# Substitutions in a minibinder against an ankyrin repeat protein

The target is an ankyrin repeat domain-containing protein from Actinomycetes.

Target sequence: MTEHGPNTQSAQSALSSLRDRAAQGVPGAVEELTGLAAELGDMNELRRLADAGHADATDELIQLASERGDLAELRRLADGGNATATDQLIELATELDDLAELRRLADRGNVTAAEQLAELTAE

Starting binder sequence: SLERFRRFNKLMQSPVKIVRIDGEKYKVRIALRRDRRSGRLYLEITVIKDGVRFVRIIPLSSQ

A model of the two together, with the target as the first chain:
């Protein structure tokens, strides 16, 4: 029995290798891991990196959540105080006619959400 | 989502503009994106009508 099976998936191997190098403090490894995770659309990897405090990963997570229409992810980040995620949440909610989300944000004092809600419900 | 959208960095986007024509509501968003591989800039125009998303990507450079 070999310790290495034939042909493991190279993307998974690359992520694992970069993750190990990032944990070791290898310069540039976090940036490379973030870029690869963003290219692959790996939300879980980006979330792990964002939770660890890597600002570039947070930015990539917001962008990917916005592209995928992931209101829950944007809400989580917005409720945690991220201003960019709040802006993206409002824009996505407006795109989706999510009046409840806009109303929730408006009730908490967000002027932009209140303005978008008013525009969506006009006539 | 398309593979090309995952390769782009969103550099900026406009607020969603709501346009009403003959009682029909259209939502329009414009974003500037950079292709991570080539570095080329693209405009992404998104139009949403009755929950259906139409996306057009327009290159700003032929290089």
């Amino acid at each position: 029995m070999t310790e290495h099976g034939p042909n493991t998936q190279s993307a998974q191997s690359a992520l694992s290798s970069l993750r190990d190098r990032a944990a070791q403090g290898v310069p540039g490894a976090v940036e490379e891991l973030t870029g690869l995770a963003a290219e692959l659309g790996d939300m879980n990897e980006l979330r792990r990196l964002a939770d660890a405090g890597h600002a570039d990963a947070t930015d990539e997570l917001i962008q990917l959540a916005s592209e995928r229409g992931d209101l829950a992810e944007l809400r989580r980040l917005a409720d945690g105080g991220n201003a960019t995620a709040t802006d993206q949440l409002i824009e996505l909610a407006t795109e989706l006619d999510d009046l409840a989300e806009l109303r929730r944000l408006a009730d908490r004092g967000n002027v932009t959400a209140a303005e978008q809600l008013a525009e969506l419900t006009a006539e | 989502s398309l593979e090309r959208f995952r390769r782009f960095n969103k550099l900026m986007q406009s607020p969603v503009k709501i346009v009403r024509i003959d009682g029909e509501k259209y939502k329009v968003r414009i974003a500037l994106r950079r292709d991570r591989r080539s570095g080329r800039l693209y405009l992404e125009i998104t139009v949403i009508k009755d929950g259906v998303r139409f996306v057009r990507i327009i290159p700003l450079s032929s290089q």

All structures and outcomes here are computed, not measured in an assay.

## K to R at position 10

The binder's K10 lies in the first strand and has no assignable contacts, because the starting design has no reliable placement on the target. The verdict on predicted binding with R here is no real change. Exchanging one positive side chain for another leaves the placement unsettled, and the start remains the best design so far.

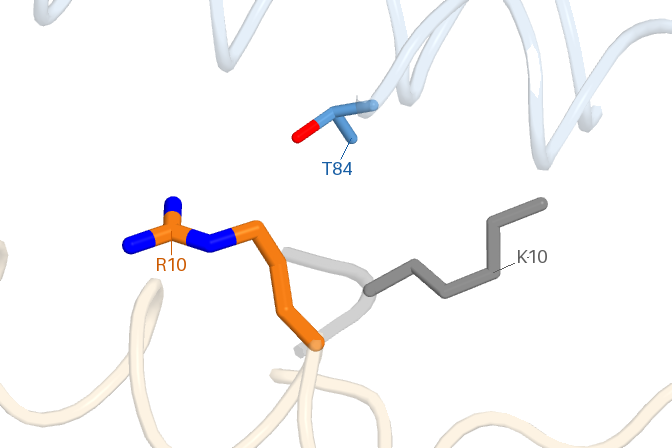
K to R at position 10, with the old binder laid onto the new pose, the old side chain gray, the new one orange and target T84 blue. Only one of the repeated predictions is pictured each time, with dashes for its possible hydrogen bonds; the text goes by what most predictions agree on, which may be fewer bonds.

## K to V at position 10 and V to E at position 16

This mutant changes the binder's K10 and loop residue V16, neither with a known partner. Relative to the best design so far, predicted binding deteriorates, and both substitutions are dropped. The pose stays uncertain, but removing a positive charge and adding a negative one may suit this acidic target poorly.

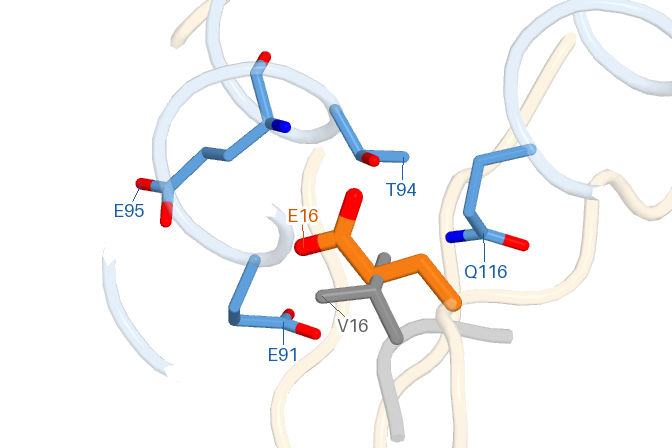
V to E at position 16, with target E91, T94, E95 and Q116.

## R to Y at position 33 and F to Y at position 54

The binder's R33 and F54 sit in the third and fifth strands, with no established contacts. The double tyrosine mutant has predicted binding on par with the best design so far. Neither new side chain finds a dependable partner, and the pair is set aside.

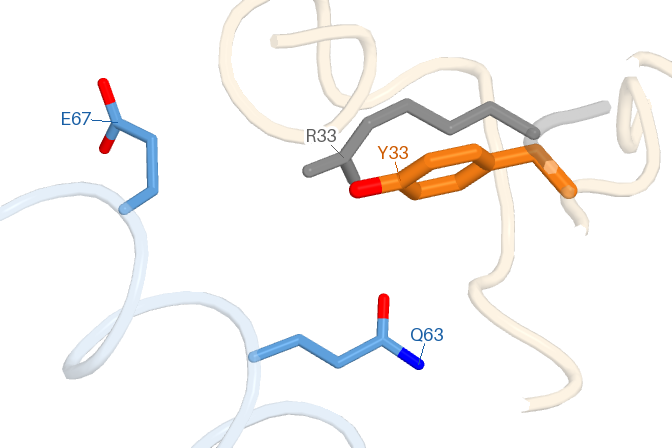
R to Y at position 33, with target Q63 and E67.

## F to R at position 5 and R to E at position 6

F5 and R6 belong to the binder's opening loop, whose contacts are unresolved. All told, this mutant is predicted to bind the target much as before. The loop trades an aromatic ring for more charged groups without the binder settling, and neither substitution is kept.

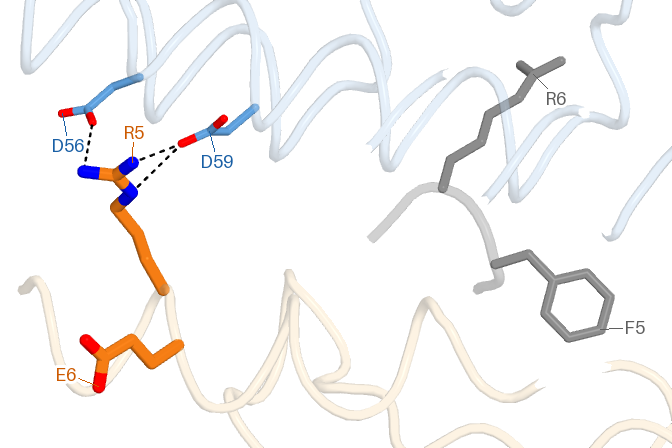
F to R at position 5 and R to E at position 6, with target D56 and D59 and the old binder laid onto the new pose.

## R to E at position 7

R7, in the same binder loop, also lacks a defined partner. Once its charge is reversed, the modelled interaction is essentially preserved. There are no trustworthy contacts to explain this tolerance, and R7 stays.

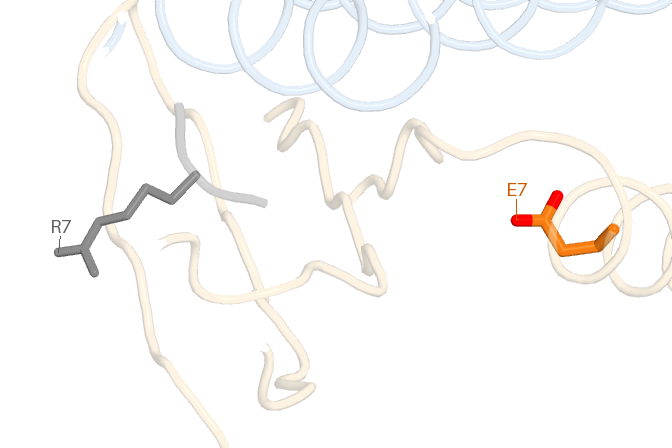
R to E at position 7, with the old binder laid onto the new pose and no target residue close enough to draw.

## K to M at position 27 and I to V at position 48

The binder's K27 and I48 occupy the third and fourth strands, with contacts undetermined. Against the target, this form is predicted to perform worse than the best design so far and is discarded. It has no reliable pose either, so the cost could come from the lost charge, the smaller hydrophobic side chain or both.

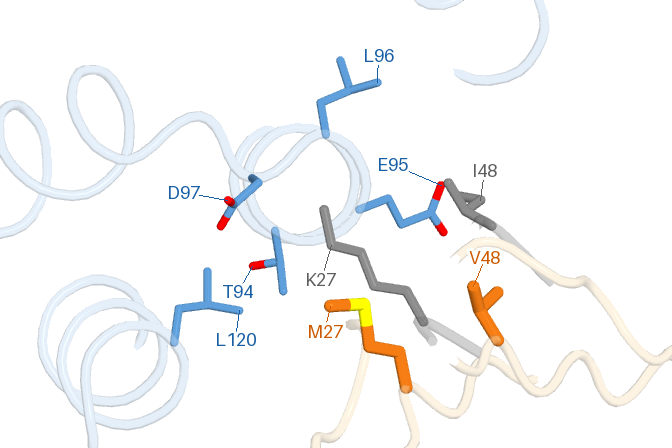
K to M at position 27 and I to V at position 48, with target T94, E95, L96, D97 and L120.

## F to R at position 5 and I to Y at position 48

Neither the binder's loop residue F5 nor its strand residue I48 has a clear partner. The predicted verdict for this pair is weaker binding, and it is dropped. Since R at position 5 is tolerated in another pairing, suspicion falls on the bulky Y48, though nothing isolates it.

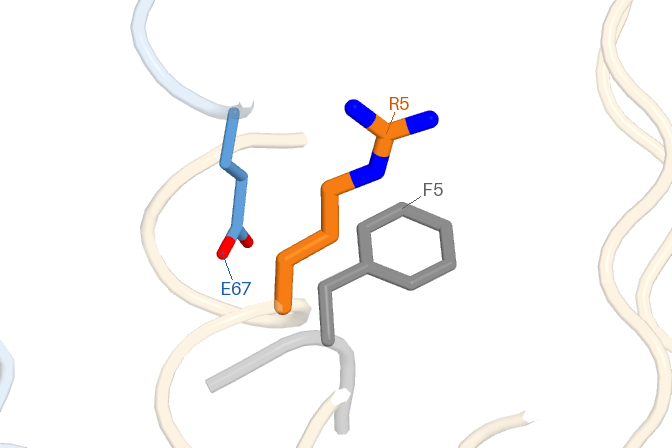
F to R at position 5, with target E67.

## F to N at position 8

F8 sits in the binder's first strand, with no contact that can be trusted. With the smaller, polar N, predicted binding persists about unchanged. The ring seems to add little while the binder is unsettled, and the substitution is not adopted.

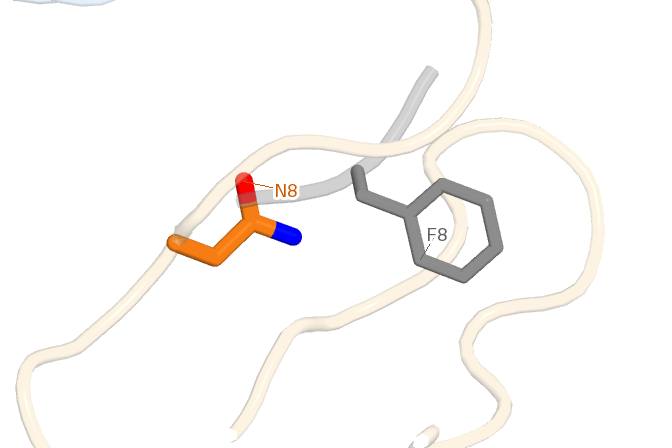
F to N at position 8, with the old binder laid onto the new pose and no target residue near enough to show.

## N to H at position 9 and R to N at position 53

The binder's N9 and R53, in the first and fifth strands, have no defined contacts. This mutant's expected binding is about level with that of the best design so far. Its placement is still too uncertain to say why, and neither substitution carries forward.

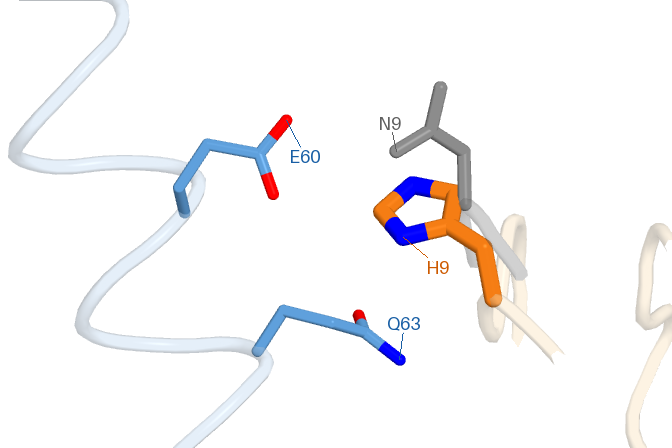
N to H at position 9, with target E60 and Q63.

## F to K at position 5 and R to H at position 29

These substitutions affect the binder's opening loop and third strand, where the partners of F5 and R29 are unknown. Overall, the mutant is predicted to bind no differently and is not kept. One positive charge is added and another largely removed, so the effects may cancel, or both may be small.

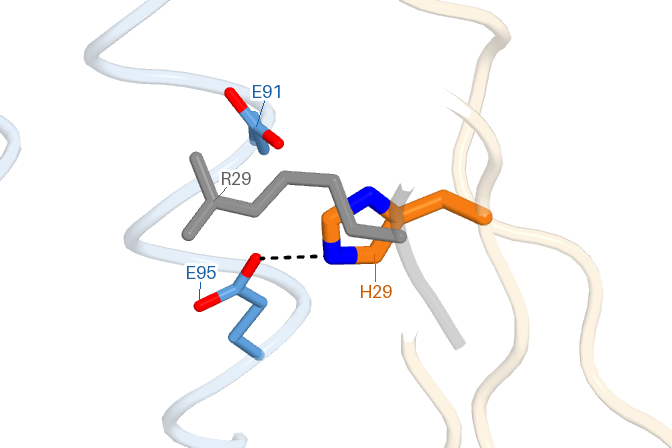
R to H at position 29, with target E91 and E95.

## V to K at position 16 and K to S at position 27

The binder's loop residue V16 and strand residue K27 have no firm contacts to compare. Once both are replaced, the predicted interaction is undermined, so the originals stay. Net charge is unchanged, which suggests that a particular side chain matters at one or both sites, although the unresolved pose cannot show which.

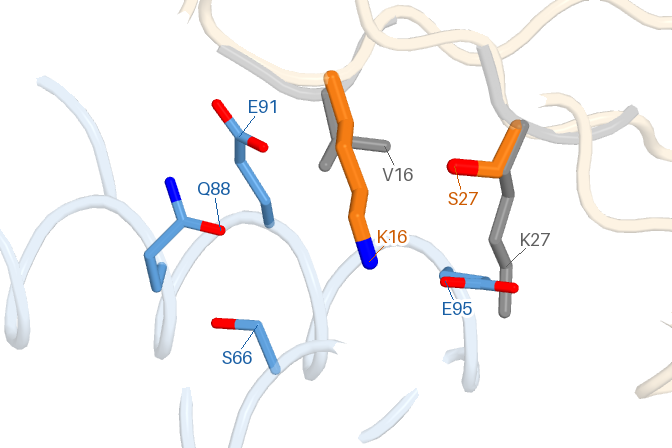
V to K at position 16 and K to S at position 27, with target S66, Q88, E91 and E95 and the old binder laid onto the new pose.

## Q to H at position 13

Q13 is in the binder's first strand, without an identified partner. In the prediction, the H form performs on a par with the best design so far. This exchange of polar side chains supplies no evident anchor, and Q13 remains.

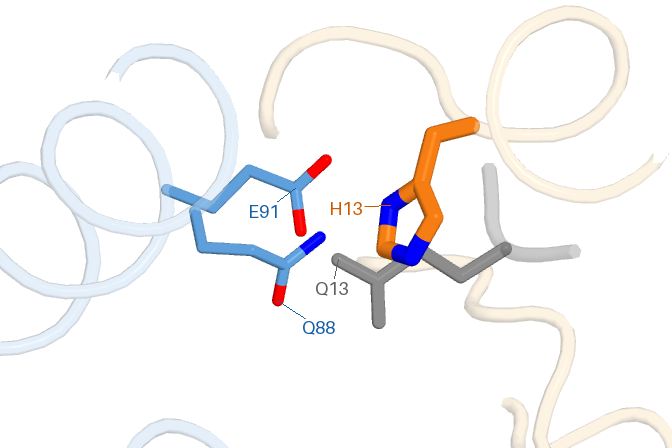
Q to H at position 13, with target Q88 and E91.

## I to S at position 18 and R to K at position 20

I18 and R20 share the binder's second strand, and their contacts are unresolved. The computed verdict is that binding worsens, and the pair is rejected. Losing the hydrophobic I is the larger chemical change, but K also offers fewer hydrogen bonds than R, so either could contribute.

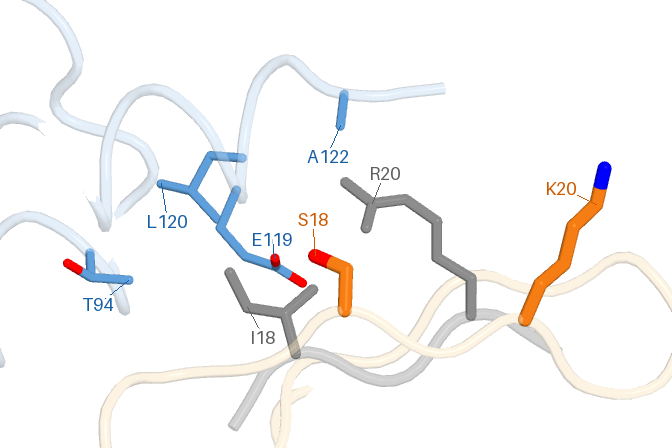
I to S at position 18 and R to K at position 20, with target T94, E119, L120 and A122.

## F to G at position 8 and R to Y at position 33

The binder's F8 and R33, in the first and third strands, have no established partners. Relative to the best design so far, predicted binding improves, and both substitutions carry forward.

The binder now takes a definite pose. The backbone of G8 hydrogen bonds to target Q63, while Y33 only grazes target Q63 and E67. Glycine may let the backbone approach or bend in a way that F and N do not. Y33 brings no gain in its earlier pairing, but G8 is never tested alone, so the credit belongs to the pair.

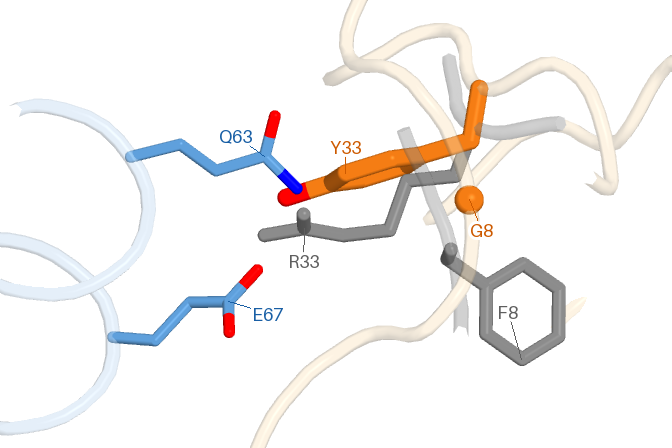
R to Y at position 33 and F to G at position 8, with target Q63 and E67.

## S to Y at position 14 and I to T at position 18

The binder's loop residue S14 brushes target E91, and I18 rests against target E119 and L120. All told, this mutant is predicted to bind far more weakly, and it is discarded.

The defined pose is lost. T may be too small and polar to cover target L120, which would fit the earlier loss in the mutant carrying S18. A bulky Y14 could also crowd the interface, and the two effects cannot be separated.

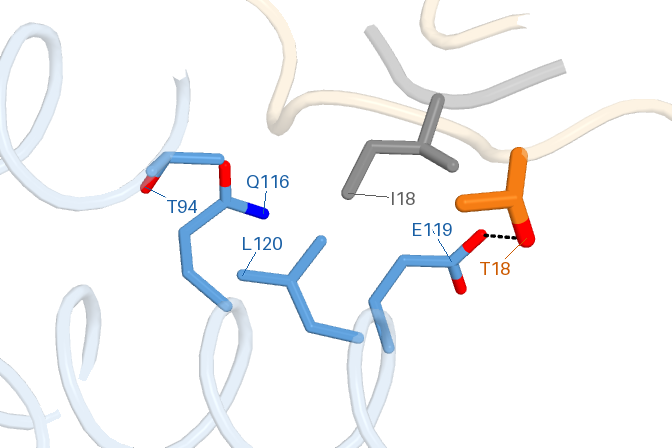
I to T at position 18, with target T94, Q116, E119 and L120.

## N to R at position 9

N9, in the binder's first strand, makes only glancing contact with target E60 and Q63. Once R takes its place, the predicted interaction is greatly strengthened, and this becomes the best design so far.

R9 forms salt bridges with D56 and D59 on a target helix. Its length and positive charge probably let it engage an acidic pair that the short, neutral N cannot. As a single substitution, it earns the credit directly.

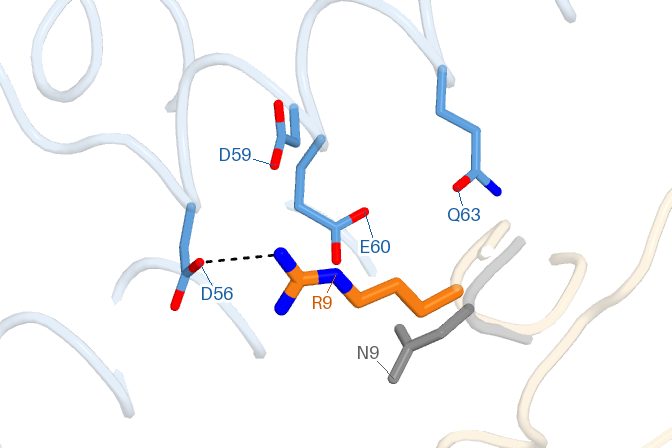
N to R at position 9, with target D56, D59, E60 and Q63.

## R to Y at position 29 and R to K at position 53

The binder's R29 and R53 both form salt bridges with target E95, from the third and fifth strands. Against the target, the new form is predicted to perform better than the best design so far, and both substitutions are kept.

Y29 hydrogen bonds to target E95 and K53 retains a salt bridge to it, while binder V16 stops packing against it. With binder K27 also nearby, a neutral donor and a lysine may fit around this glutamate with less crowding of positive charge. Neither substitution is tested separately.

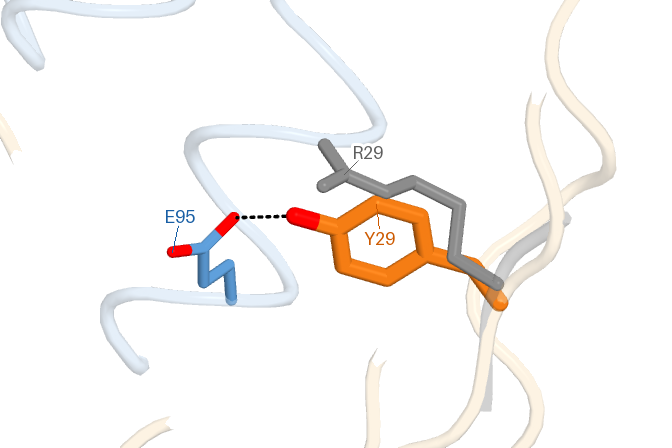
R to Y at position 29, with target E95.

## R to N at position 9 and R to E at position 36

The binder's R9 pairs with target D56 and D59, and its loop residue R36 forms a salt bridge with target E60. The verdict on predicted binding is a steep decline, so both arginines stay.

The mutant can no longer be placed reliably. Returning to N9 presumably gives up the earlier gain, and E36 would put a negative charge near target E60. An earlier design holds its pose with N9 and R36, which suggests that the charge reversal adds harm of its own.

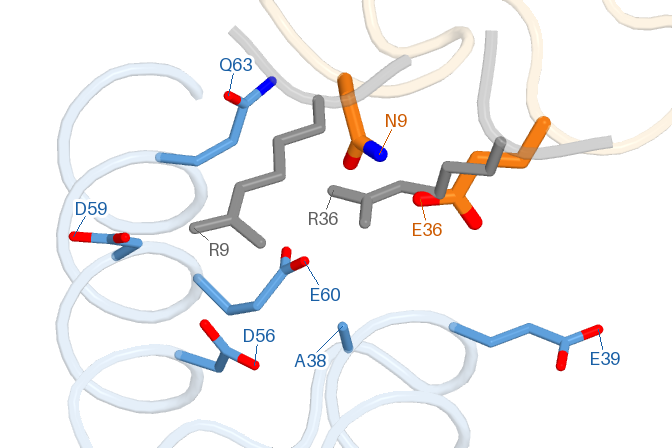
R to N at position 9 and R to E at position 36, with target A38, E39, D56, D59, E60 and Q63.

## K to N at position 27

From the third strand, the binder's K27 hydrogen bonds to the backbone of target T94 and E95, lies against E95 and forms a salt bridge with target D97. Compared with the best design so far, predicted binding deteriorates sharply, and K27 is retained.

N27 keeps only the bond to the T94 backbone. Binder Y29 also loses its bond to target E95, and new packing of binder I18 against target T94 does not compensate. Lysine probably suits this site because it carries a positive charge to both the exposed carbonyls at a helix end and the adjacent aspartate. The weaker double mutants with uncharged M or S here fit that reading.

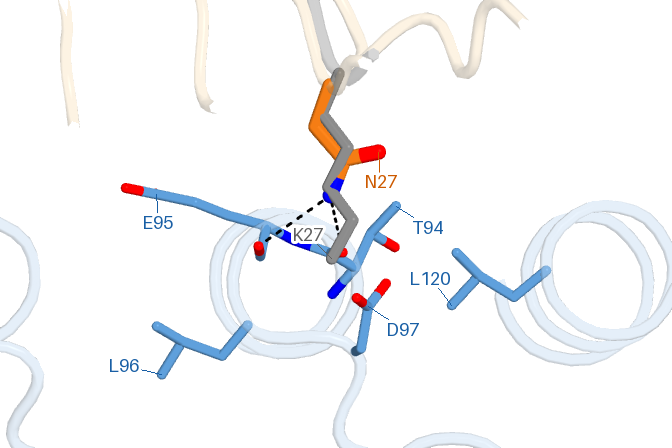
K to N at position 27, with target T94, E95, L96, D97 and L120.

## The final design and what the target favors

The best design overall carries G8, R9, Y29, Y33 and K53. It has a confidently modelled interface and is predicted to bind far better than the start.

Final binder sequence: SLERFRRGRKLMQSPVKIVRIDGEKYKVYIALYRDRRSGRLYLEITVIKDGVKFVRIIPLSSQ

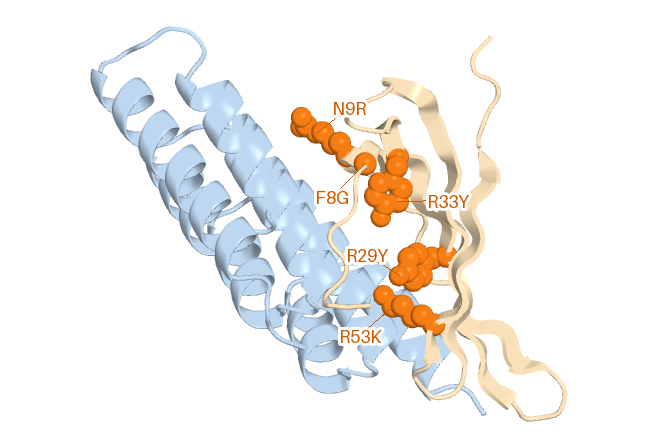
The whole final complex, with the target pale blue, the binder pale orange and side chains that differ from the start as orange spheres.

The predictions favor long, positive side chains placed against particular acidic sites. The firmest cases are binder R9, facing target D56 and D59, and binder K27, facing target D97 and the neighboring helix end. Binder R36 and R6 add salt bridges to target E60 and E67, respectively, though their individual worth is untested. Around target E95, binder Y29 with K53 is favored over a pair of arginines, so more positive charge is not always better.

Near target Q63, the favored combination is binder G8 with Y33. Binder G8 and K10 both hydrogen bond to Q63 through their backbones, and K10 also bonds to target Q88. Branched hydrophobic binder residues supply packing: V16 against target E91 and T94, I18 against E119 and L120, and I48 against E95. The backbone of binder V16 also bonds to target E91 and Q116, and binder R20 bonds to the backbone of target E119 and A122.

The predictions argue against short, neutral side chains at binder positions 9 and 27. On the weaker evidence of paired substitutions, they also disfavor an acid at position 36, charged residues at 16, small polar residues at 18, and a smaller or bulkier replacement for I48.